Binding an acidic surface on a histidine kinase

How do you get a small protein to hold on to a surface where acidic side chains sit beside exposed hydrophobic ones? Carboxylates are costly to take out of water unless they find polar partners, while their greasy neighbours prefer to be covered. That is the problem posed by our target, a histidine kinase from Flavobacteriaceae, or possibly one domain of it.

Here is the target: MTDLTIFYTDDDEDDLNIFTDAVESIPEKIQLLTYTGGEKLLDAIYNPPPTPHMVFLDLNMPGKNGFDVLSELRNSGENNIPVIIFSTSSEPGIIEKCRFLGANLFITKPILMKDIVKSIQHALAINWKEFVPNSNNFVYKA

And here is our starting binder, with 63 residues in three helices: MRRQFAKLLRKFERTGSEEDKEILIEAVEDLFDYYAKRGFSERFFQRYKPAIREIAAAIEKAQ

Modelled complex:
């Protein structure tokens, strides 16, 4: 029995709680670890176990923001971990910046719980070894 | 309160519109229904009671 490990970082503790509750409703066996900031996320990635199968990353965090984290991950020895941006931002310039910096998927953070569940399930269904981001598949909006 | 919920609330407080009120109510009801279906109503109230009170107060004030 193999558990999927997901890391999620967001400075909004209510978003962390809602995401945690959404994961609990998903039938797959998932180990979820949550972090309130980018430095804590990077520290966890650099000090396994566990190693995440994928990372959900908010952009708008104080201190080391999501762009900083993404850039650092892509310039490190852990540069192959799938990174899913999970953000309320929807401006095309921000989306393209994330793709340029090496994010694998951009999910527009939903308001409704049912859509958060759908968004997580979408990411779980991707075969990351074969997934190549392009203008048609990079953005998911539930 | 999620920042997204806070933004919806502040918009409703500015506009007083039925549309913005309905968006707030839908968001709260979706969240409650999710927890209620799973038998986690206690967790819902423990986490979200202050937000629900704030939203209810805003709706009452607009009437």
């Amino acid at each position: 029995m193999t558990d999927l490990t997901i890391f999620y970082t967001d400075d909004d503790e209510d978003d962390l709680n809602i995401f945690t509750d959404a994961v609990e409703s998903i039938p797959e066996k998932i180990q979820l670890l949550t972090y309130t900031g980018g430095e804590k996320l990077l520290d966890a990635i650099y000090n396994p176990p566990p190693t995440p199968h994928m990372v959900f990353l908010d952009l708008n965090m104080p201190g080391k923001n999501g762009f900083d984290v993404l850039s650092e991950l892509r310039n490190s020895g852990e540069n192959n971990i799938p990174v899913i941006i999970f953000s309320t931002s929807s401006e095309p310039g921000i989306i393209e910046k994330c793709r340029f910096l090496g994010a694998n998927l951009f999910i527009t953070k939903p308001i409704l719980m049912k859509d958060i569940v759908k968004s997580i399930q979408h990411a779980l269904a991707i075969n990351w070894k074969e997934f190549v981001p392009n203008s048609n598949n990079f953005v998911y909006k539930a | 309160m999620r920042r997204q919920f806070a933004k919806l609330l502040r918009k409703f407080e500015r506009t007083g519109s039925e549309e913005d009120k309905e968006i707030l109510i839908e968001a709260v009801e979706d969240l409650f229904d999710y927890y209620a279906k799973r038998g986690f109503s206690e967790r819902f109230f423990q986490r979200y009671k202050p937000a629900i009170r704030e939203i209810a107060a805003a709706i009452e004030k607009a009437q």

Every structure and binding outcome I describe comes from prediction, and none from experiment. Each round mutates the parent sequence, meaning the best binder so far.

Round one changes leucine 8 to alanine, glutamate 26 to aspartate and tyrosine 48 to phenylalanine, one in each helix. The original residues rest against the target's Ile111, Leu112 and Ile18, respectively. The result is a large predicted loss, with no reliable placement of the binder. Each mutation trims a contacting side chain, but we cannot separate their effects.

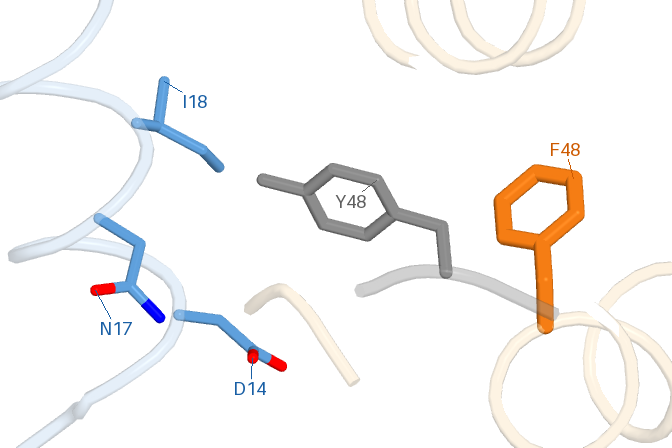
Tyrosine 48 to phenylalanine, with the old side chain gray, the new one orange, and target Asp14, Asn17 and Ile18 blue. Only one of the repeated predictions is pictured each time, with dashes for its possible hydrogen bonds; a bond that most other predictions lack is treated as absent in the text.

Round two takes arginine 47 to phenylalanine. This third-helix arginine lies against target Asn17 and forms a salt bridge with Asp21. We get a predicted loss. The binding geometry becomes uncertain, plausibly because a nonpolar ring cannot partner a carboxylate.

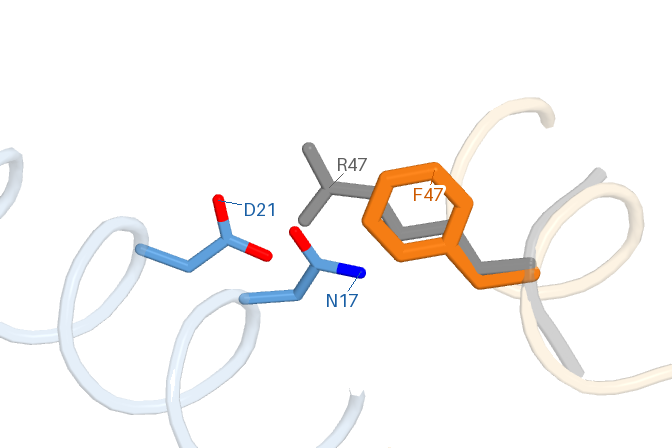
Arginine 47 to phenylalanine, overlaid on the earlier pose beside target Asn17 and Asp21.

Round three changes glutamate 54 to arginine, at a third-helix position with no lasting target contact. This brings a predicted gain and becomes the parent sequence. Arg54 makes no lasting contact either, though binder Asp30 adds a hydrogen bond to the backbone of target Lys114. A more positive binder may suit an acidic site, but direct contacts do not explain the result.

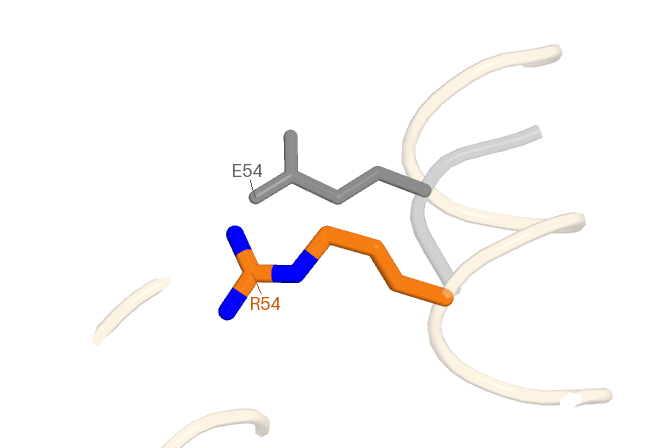
Glutamate 54 to arginine, with no target residue near enough to draw.

In round four we have arginine 43 to tyrosine and arginine 47 to lysine. Both third-helix arginines pair with target Asp21, and the second also touches Asn17. The outcome is a predicted gain, and both mutations carry forward. The new residues converge on target Asp14, Tyr43 through a hydrogen bond and packing, Lys47 through a salt bridge. Engaging that carboxylate probably helps, though neither mutation can claim the credit alone.

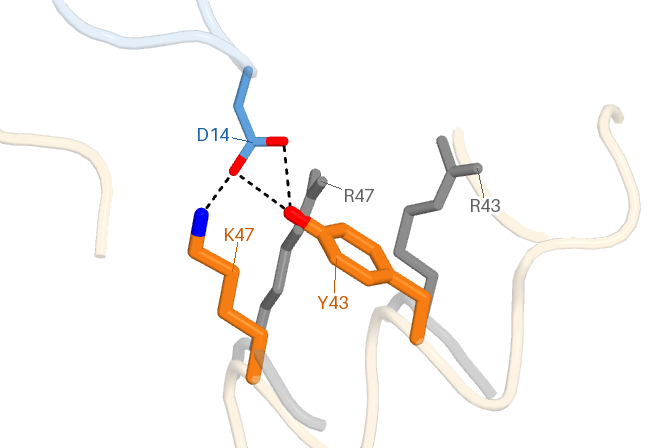
Arginine 43 to tyrosine and arginine 47 to lysine at target Asp14, with the old binder overlaid on the new pose.

Round five returns lysine 47 to arginine, replacing the amine that pairs with target Asp14. A predicted loss follows. Arginine still makes the salt bridge, but now presses against Asp14 while binder Tyr43 stops doing so. I infer that the smaller lysine shares this space better.

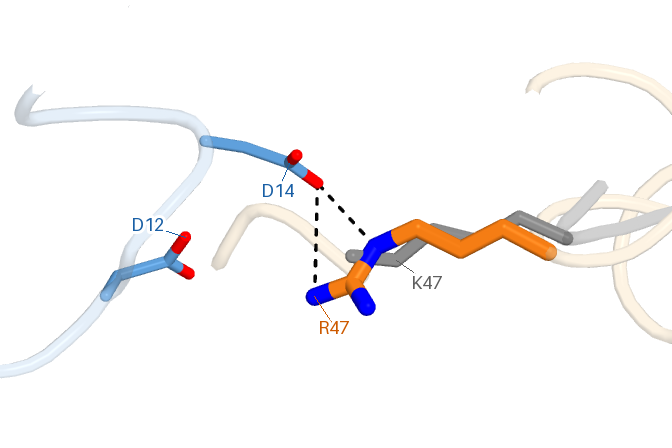
Lysine 47 to arginine, near target Asp12 and Asp14.

Round six combines isoleucine 25 to valine and alanine 27 to glycine in the second helix with phenylalanine 40 to arginine in the third. Only the alanine has a steady partner, target Ile111. Together they give a predicted gain and join the parent sequence. Gly27 just grazes target Ile111 and Leu112, and the other two stay out of the interface. Meanwhile, binder Arg2 picks up hydrogen bonds to the backbone of target Pro110 and Ile111, so perhaps the binder settles differently against that loop.

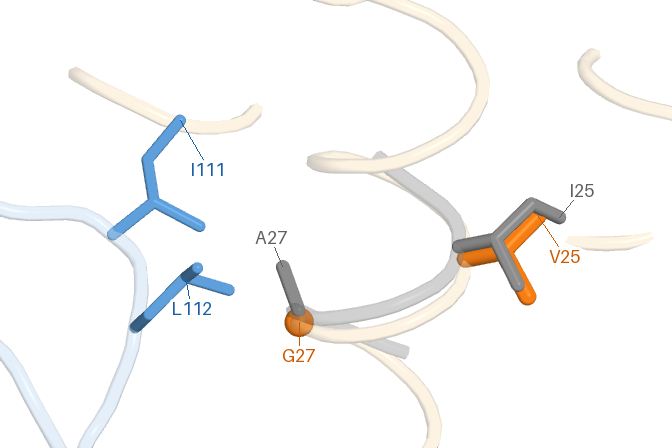
Alanine 27 to glycine and isoleucine 25 to valine, with target Ile111 and Leu112 and the old binder overlaid on the new pose.

Round seven changes phenylalanine 44 to isoleucine, isoleucine 59 to valine and lysine 61 to alanine, all third-helix positions without persistent target contacts. Here we see a predicted gain, so all three are kept. Only Ile44 reaches the target, brushing Asp14. Elsewhere, binder Tyr34 gains packing against target Ile18, and binder Tyr35 and Tyr43 add contacts with Asp14. The benefit may be indirect, and I cannot assign it to one mutation.

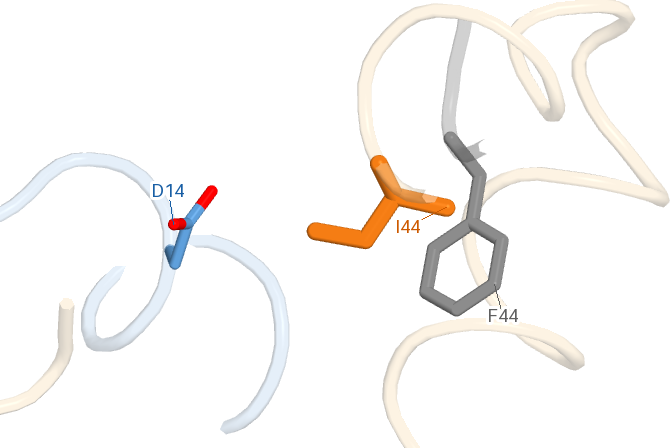
Phenylalanine 44 to isoleucine, near target Asp14.

Round eight brings glutamate 13 to glutamine, glycine 27 to alanine and tyrosine 43 to arginine. The first-helix glutamate has no regular partner, the glycine skims target Ile111 and Leu112, and the tyrosine hydrogen-bonds to Asp14. The predicted loss is large. The binder shifts, Arg43 holds no steady contact, and binder Gln4 loses hydrogen bonds to target Asp15 and Pro110. Removing the tyrosine is one suspect, but the restored methyl group could also contribute.

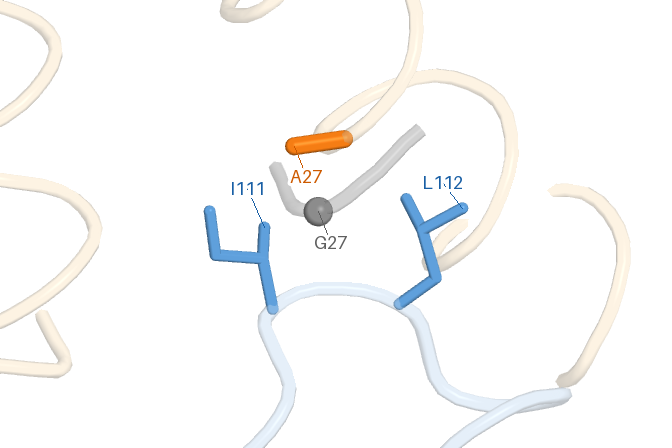
Glycine 27 to alanine, beside target Ile111 and Leu112.

Round nine pairs phenylalanine 5 to tyrosine with aspartate 30 to valine. The first-helix ring hardly reaches target Ile111, while the second-helix aspartate hydrogen-bonds to the backbone of Met113. This produces a large predicted loss. Tyr5 remains marginal, Val30 leans on Met113, and binder Glu26 loses its salt bridge to target Lys114. Valine's side chain cannot accept a hydrogen bond, which may be part of the cost.

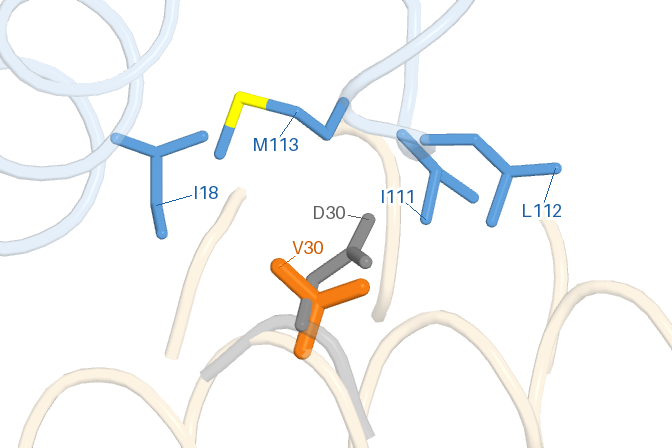
Aspartate 30 to valine, among target Ile18, Ile111, Leu112 and Met113.

Round ten takes glutamine 4 to aspartate and tyrosine 43 to arginine. From the first helix, the glutamine hydrogen-bonds to target Asp15 and the Pro110 backbone, nestling against Thr88, Lys109 and Ile111. The tyrosine bonds to target Asp14. We find a large predicted loss and no dependable pose. Aspartate would replace a hydrogen-bond donor with negative charge beside Asp15, a likely penalty, though the tyrosine is gone too.

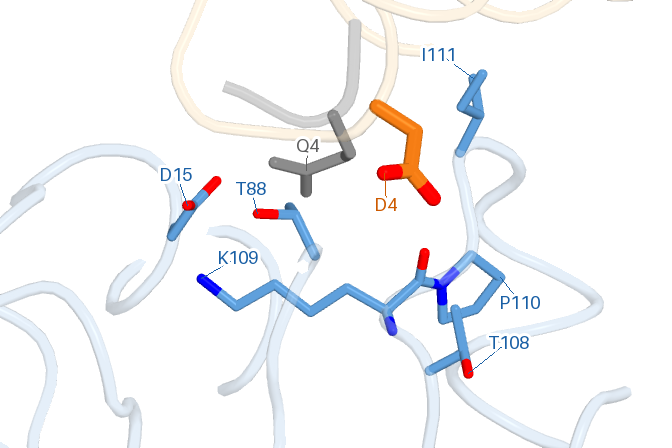
Glutamine 4 to aspartate, with target Asp15, Thr88 and Thr108 through Ile111.

For round eleven, consider arginine 2 to glycine, glutamate 26 to aspartate and tyrosine 48 to threonine. The arginine, in the opening loop, touches target Asp14, pairs with Asp15 and bonds to the Ile111 backbone. The glutamate contacts target Leu112 and pairs with Lys114, and the tyrosine only brushes Asp14. The prediction is a large loss. All three replacements make faint contact at most, and the binder moves, suggesting that reach matters at one or more of these positions.

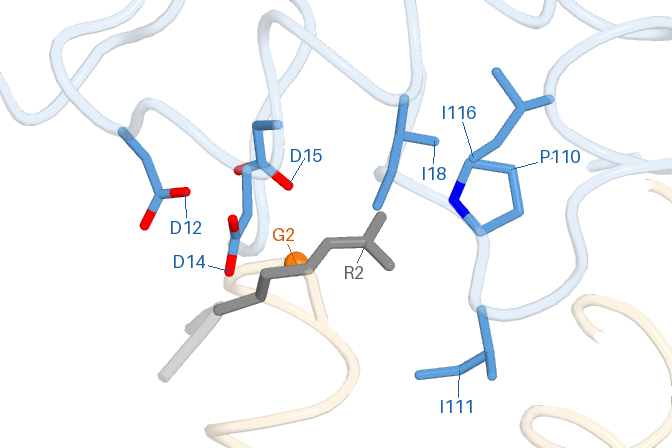
Arginine 2 to glycine, with target residues including Asp14, Asp15, Ile18 and Ile111.

Round twelve changes only aspartate 30 to phenylalanine, at the hydrogen bond to target Met113's backbone. It comes out as a large predicted loss. The ring lies against target Ile18 and Met113, but the hydrogen bond is gone, and binder Arg2 loses its links to Asp14, Asp15 and Ile111. As with valine, hydrophobic contact seems a poor substitute for this polar bond.

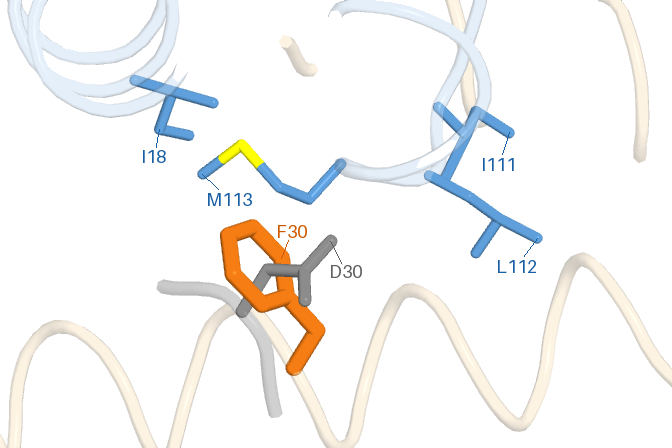
Aspartate 30 to phenylalanine, among target Ile18, Ile111, Leu112 and Met113.

Round thirteen alters the second helix: tyrosine 34 to tryptophan, tyrosine 35 to alanine and lysine 37 to serine. Both tyrosines hydrogen-bond to target Asn17. The first also touches Ile18 and Asp21, the second bonds to Asp14, and the lysine has no steady partner. A large predicted loss results. Trp34 keeps the packing and bonds to Asp21 instead of Asn17, while Ala35 falls out of contact. Losing the tyrosines' polar network is a plausible cause.

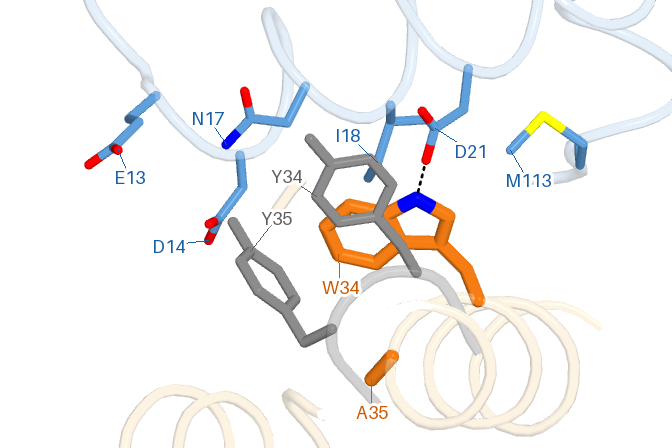
Tyrosine 34 to tryptophan and tyrosine 35 to alanine, with target residues including Asp14, Asn17, Ile18 and Asp21.

Round fourteen makes leucine 31 to valine, tyrosine 43 to asparagine and lysine 47 to tyrosine. All three originals contact target Asp14, and the second-helix leucine also covers Ile18. The design takes a large predicted loss. None of the replacements maintains a contact, so the likely problem is that Asp14 loses several partners at once.

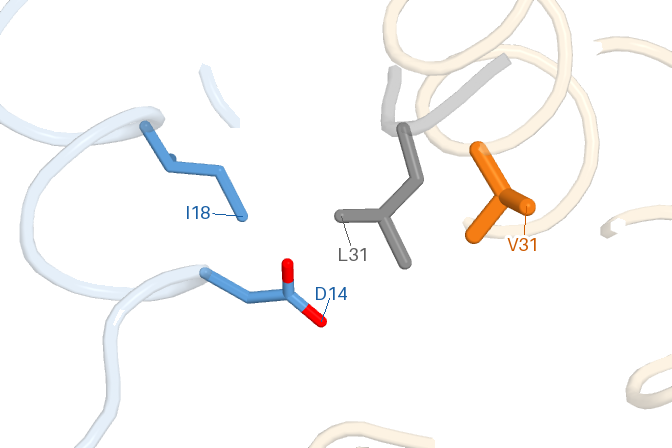
Leucine 31 to valine, near target Asp14 and Ile18.

Round fifteen is phenylalanine 5 to leucine, where the ring only grazes target Ile111. The predicted loss is a large one. Leucine grazes it too, so direct contact offers no explanation. However, binder Gln4 loses its bond to target Asp15, and binder Ile23 leaves Ile111 and Leu112. The phenylalanine may help position those binder residues.

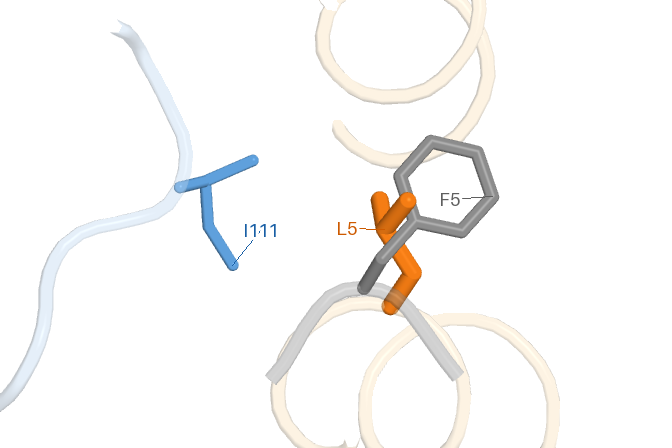
Phenylalanine 5 to leucine, beside target Ile111.

Round sixteen combines glutamine 4 to leucine, glutamate 26 to leucine and lysine 37 to histidine. The glutamine bonds to target Asp15 and Pro110, the glutamate pairs with Lys114, and the lysine lies outside the interface. This yields a large predicted loss. Leu4 still touches target Thr88 and Ile111, and Leu26 touches target Leu112, but their side chains cannot make the polar bonds. Packing alone is apparently insufficient.

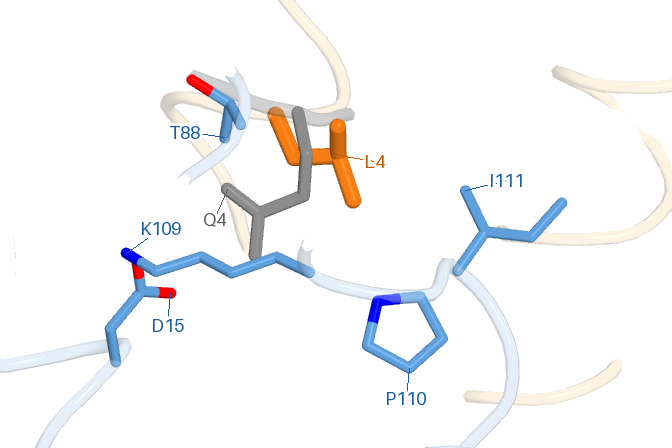
Glutamine 4 to leucine, with target Asp15, Thr88 and Lys109 through Ile111.

Round seventeen changes arginine 3 to tyrosine, where the first helix meets target Asn60. We get a large predicted loss, and the binder cannot be placed with confidence. With target Asp12 and Asp58 nearby, the positive charge may matter more than the modest contact suggests.

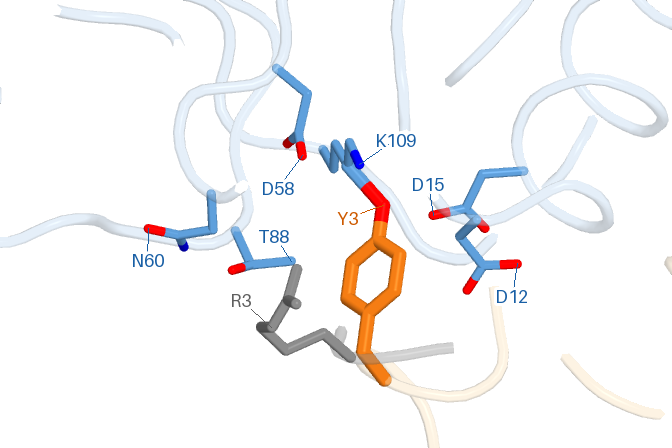
Arginine 3 to tyrosine, with target residues including Asp12, Asp15, Asp58 and Asn60.

The best design is therefore the one from round seven, which also carries the mutations of rounds three, four and six. It shows a large predicted gain over the start, with a confidently modelled interface.

Here is its sequence: MRRQFAKLLRKFERTGSEEDKEILVEGVEDLFDYYAKRGRSEYIFQKYKPAIRRIAAAVEAAQ

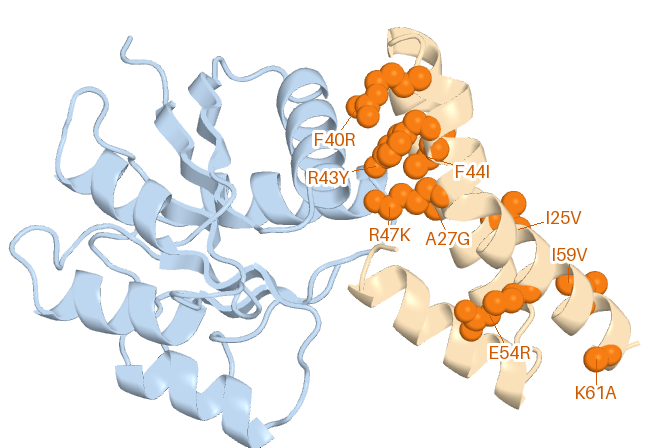
The final complex, with the target pale blue, the binder pale orange, and side chains that differ from the start as orange spheres.

So what does this target want? The predictions favor surrounding its Asp14 with the binder's Leu31 for packing, Tyr35 and Tyr43 for hydrogen bonds, and Lys47, in preference to arginine, for charge. Alongside them, binder Tyr34 covers target Asn17, Ile18 and Asp21. At the binder's amino terminus, they favor Arg2 and Gln4, which link target Asp15 to the nearby loop backbone, together with Arg3 and Phe5.

Along the target's stretch from Ile111 to Lys114, they favor hydrophobic cover from binder Leu8 and Ile23, a long acidic side chain at 26, a hydrogen-bond acceptor at 30, and possibly glycine at 27. Several of these preferences rest on grouped mutations and remain tentative. The predictions mainly argue against shortening the side chains that reach polar partners, and against trading their hydrogen bonds or salt bridges for hydrophobic contact alone.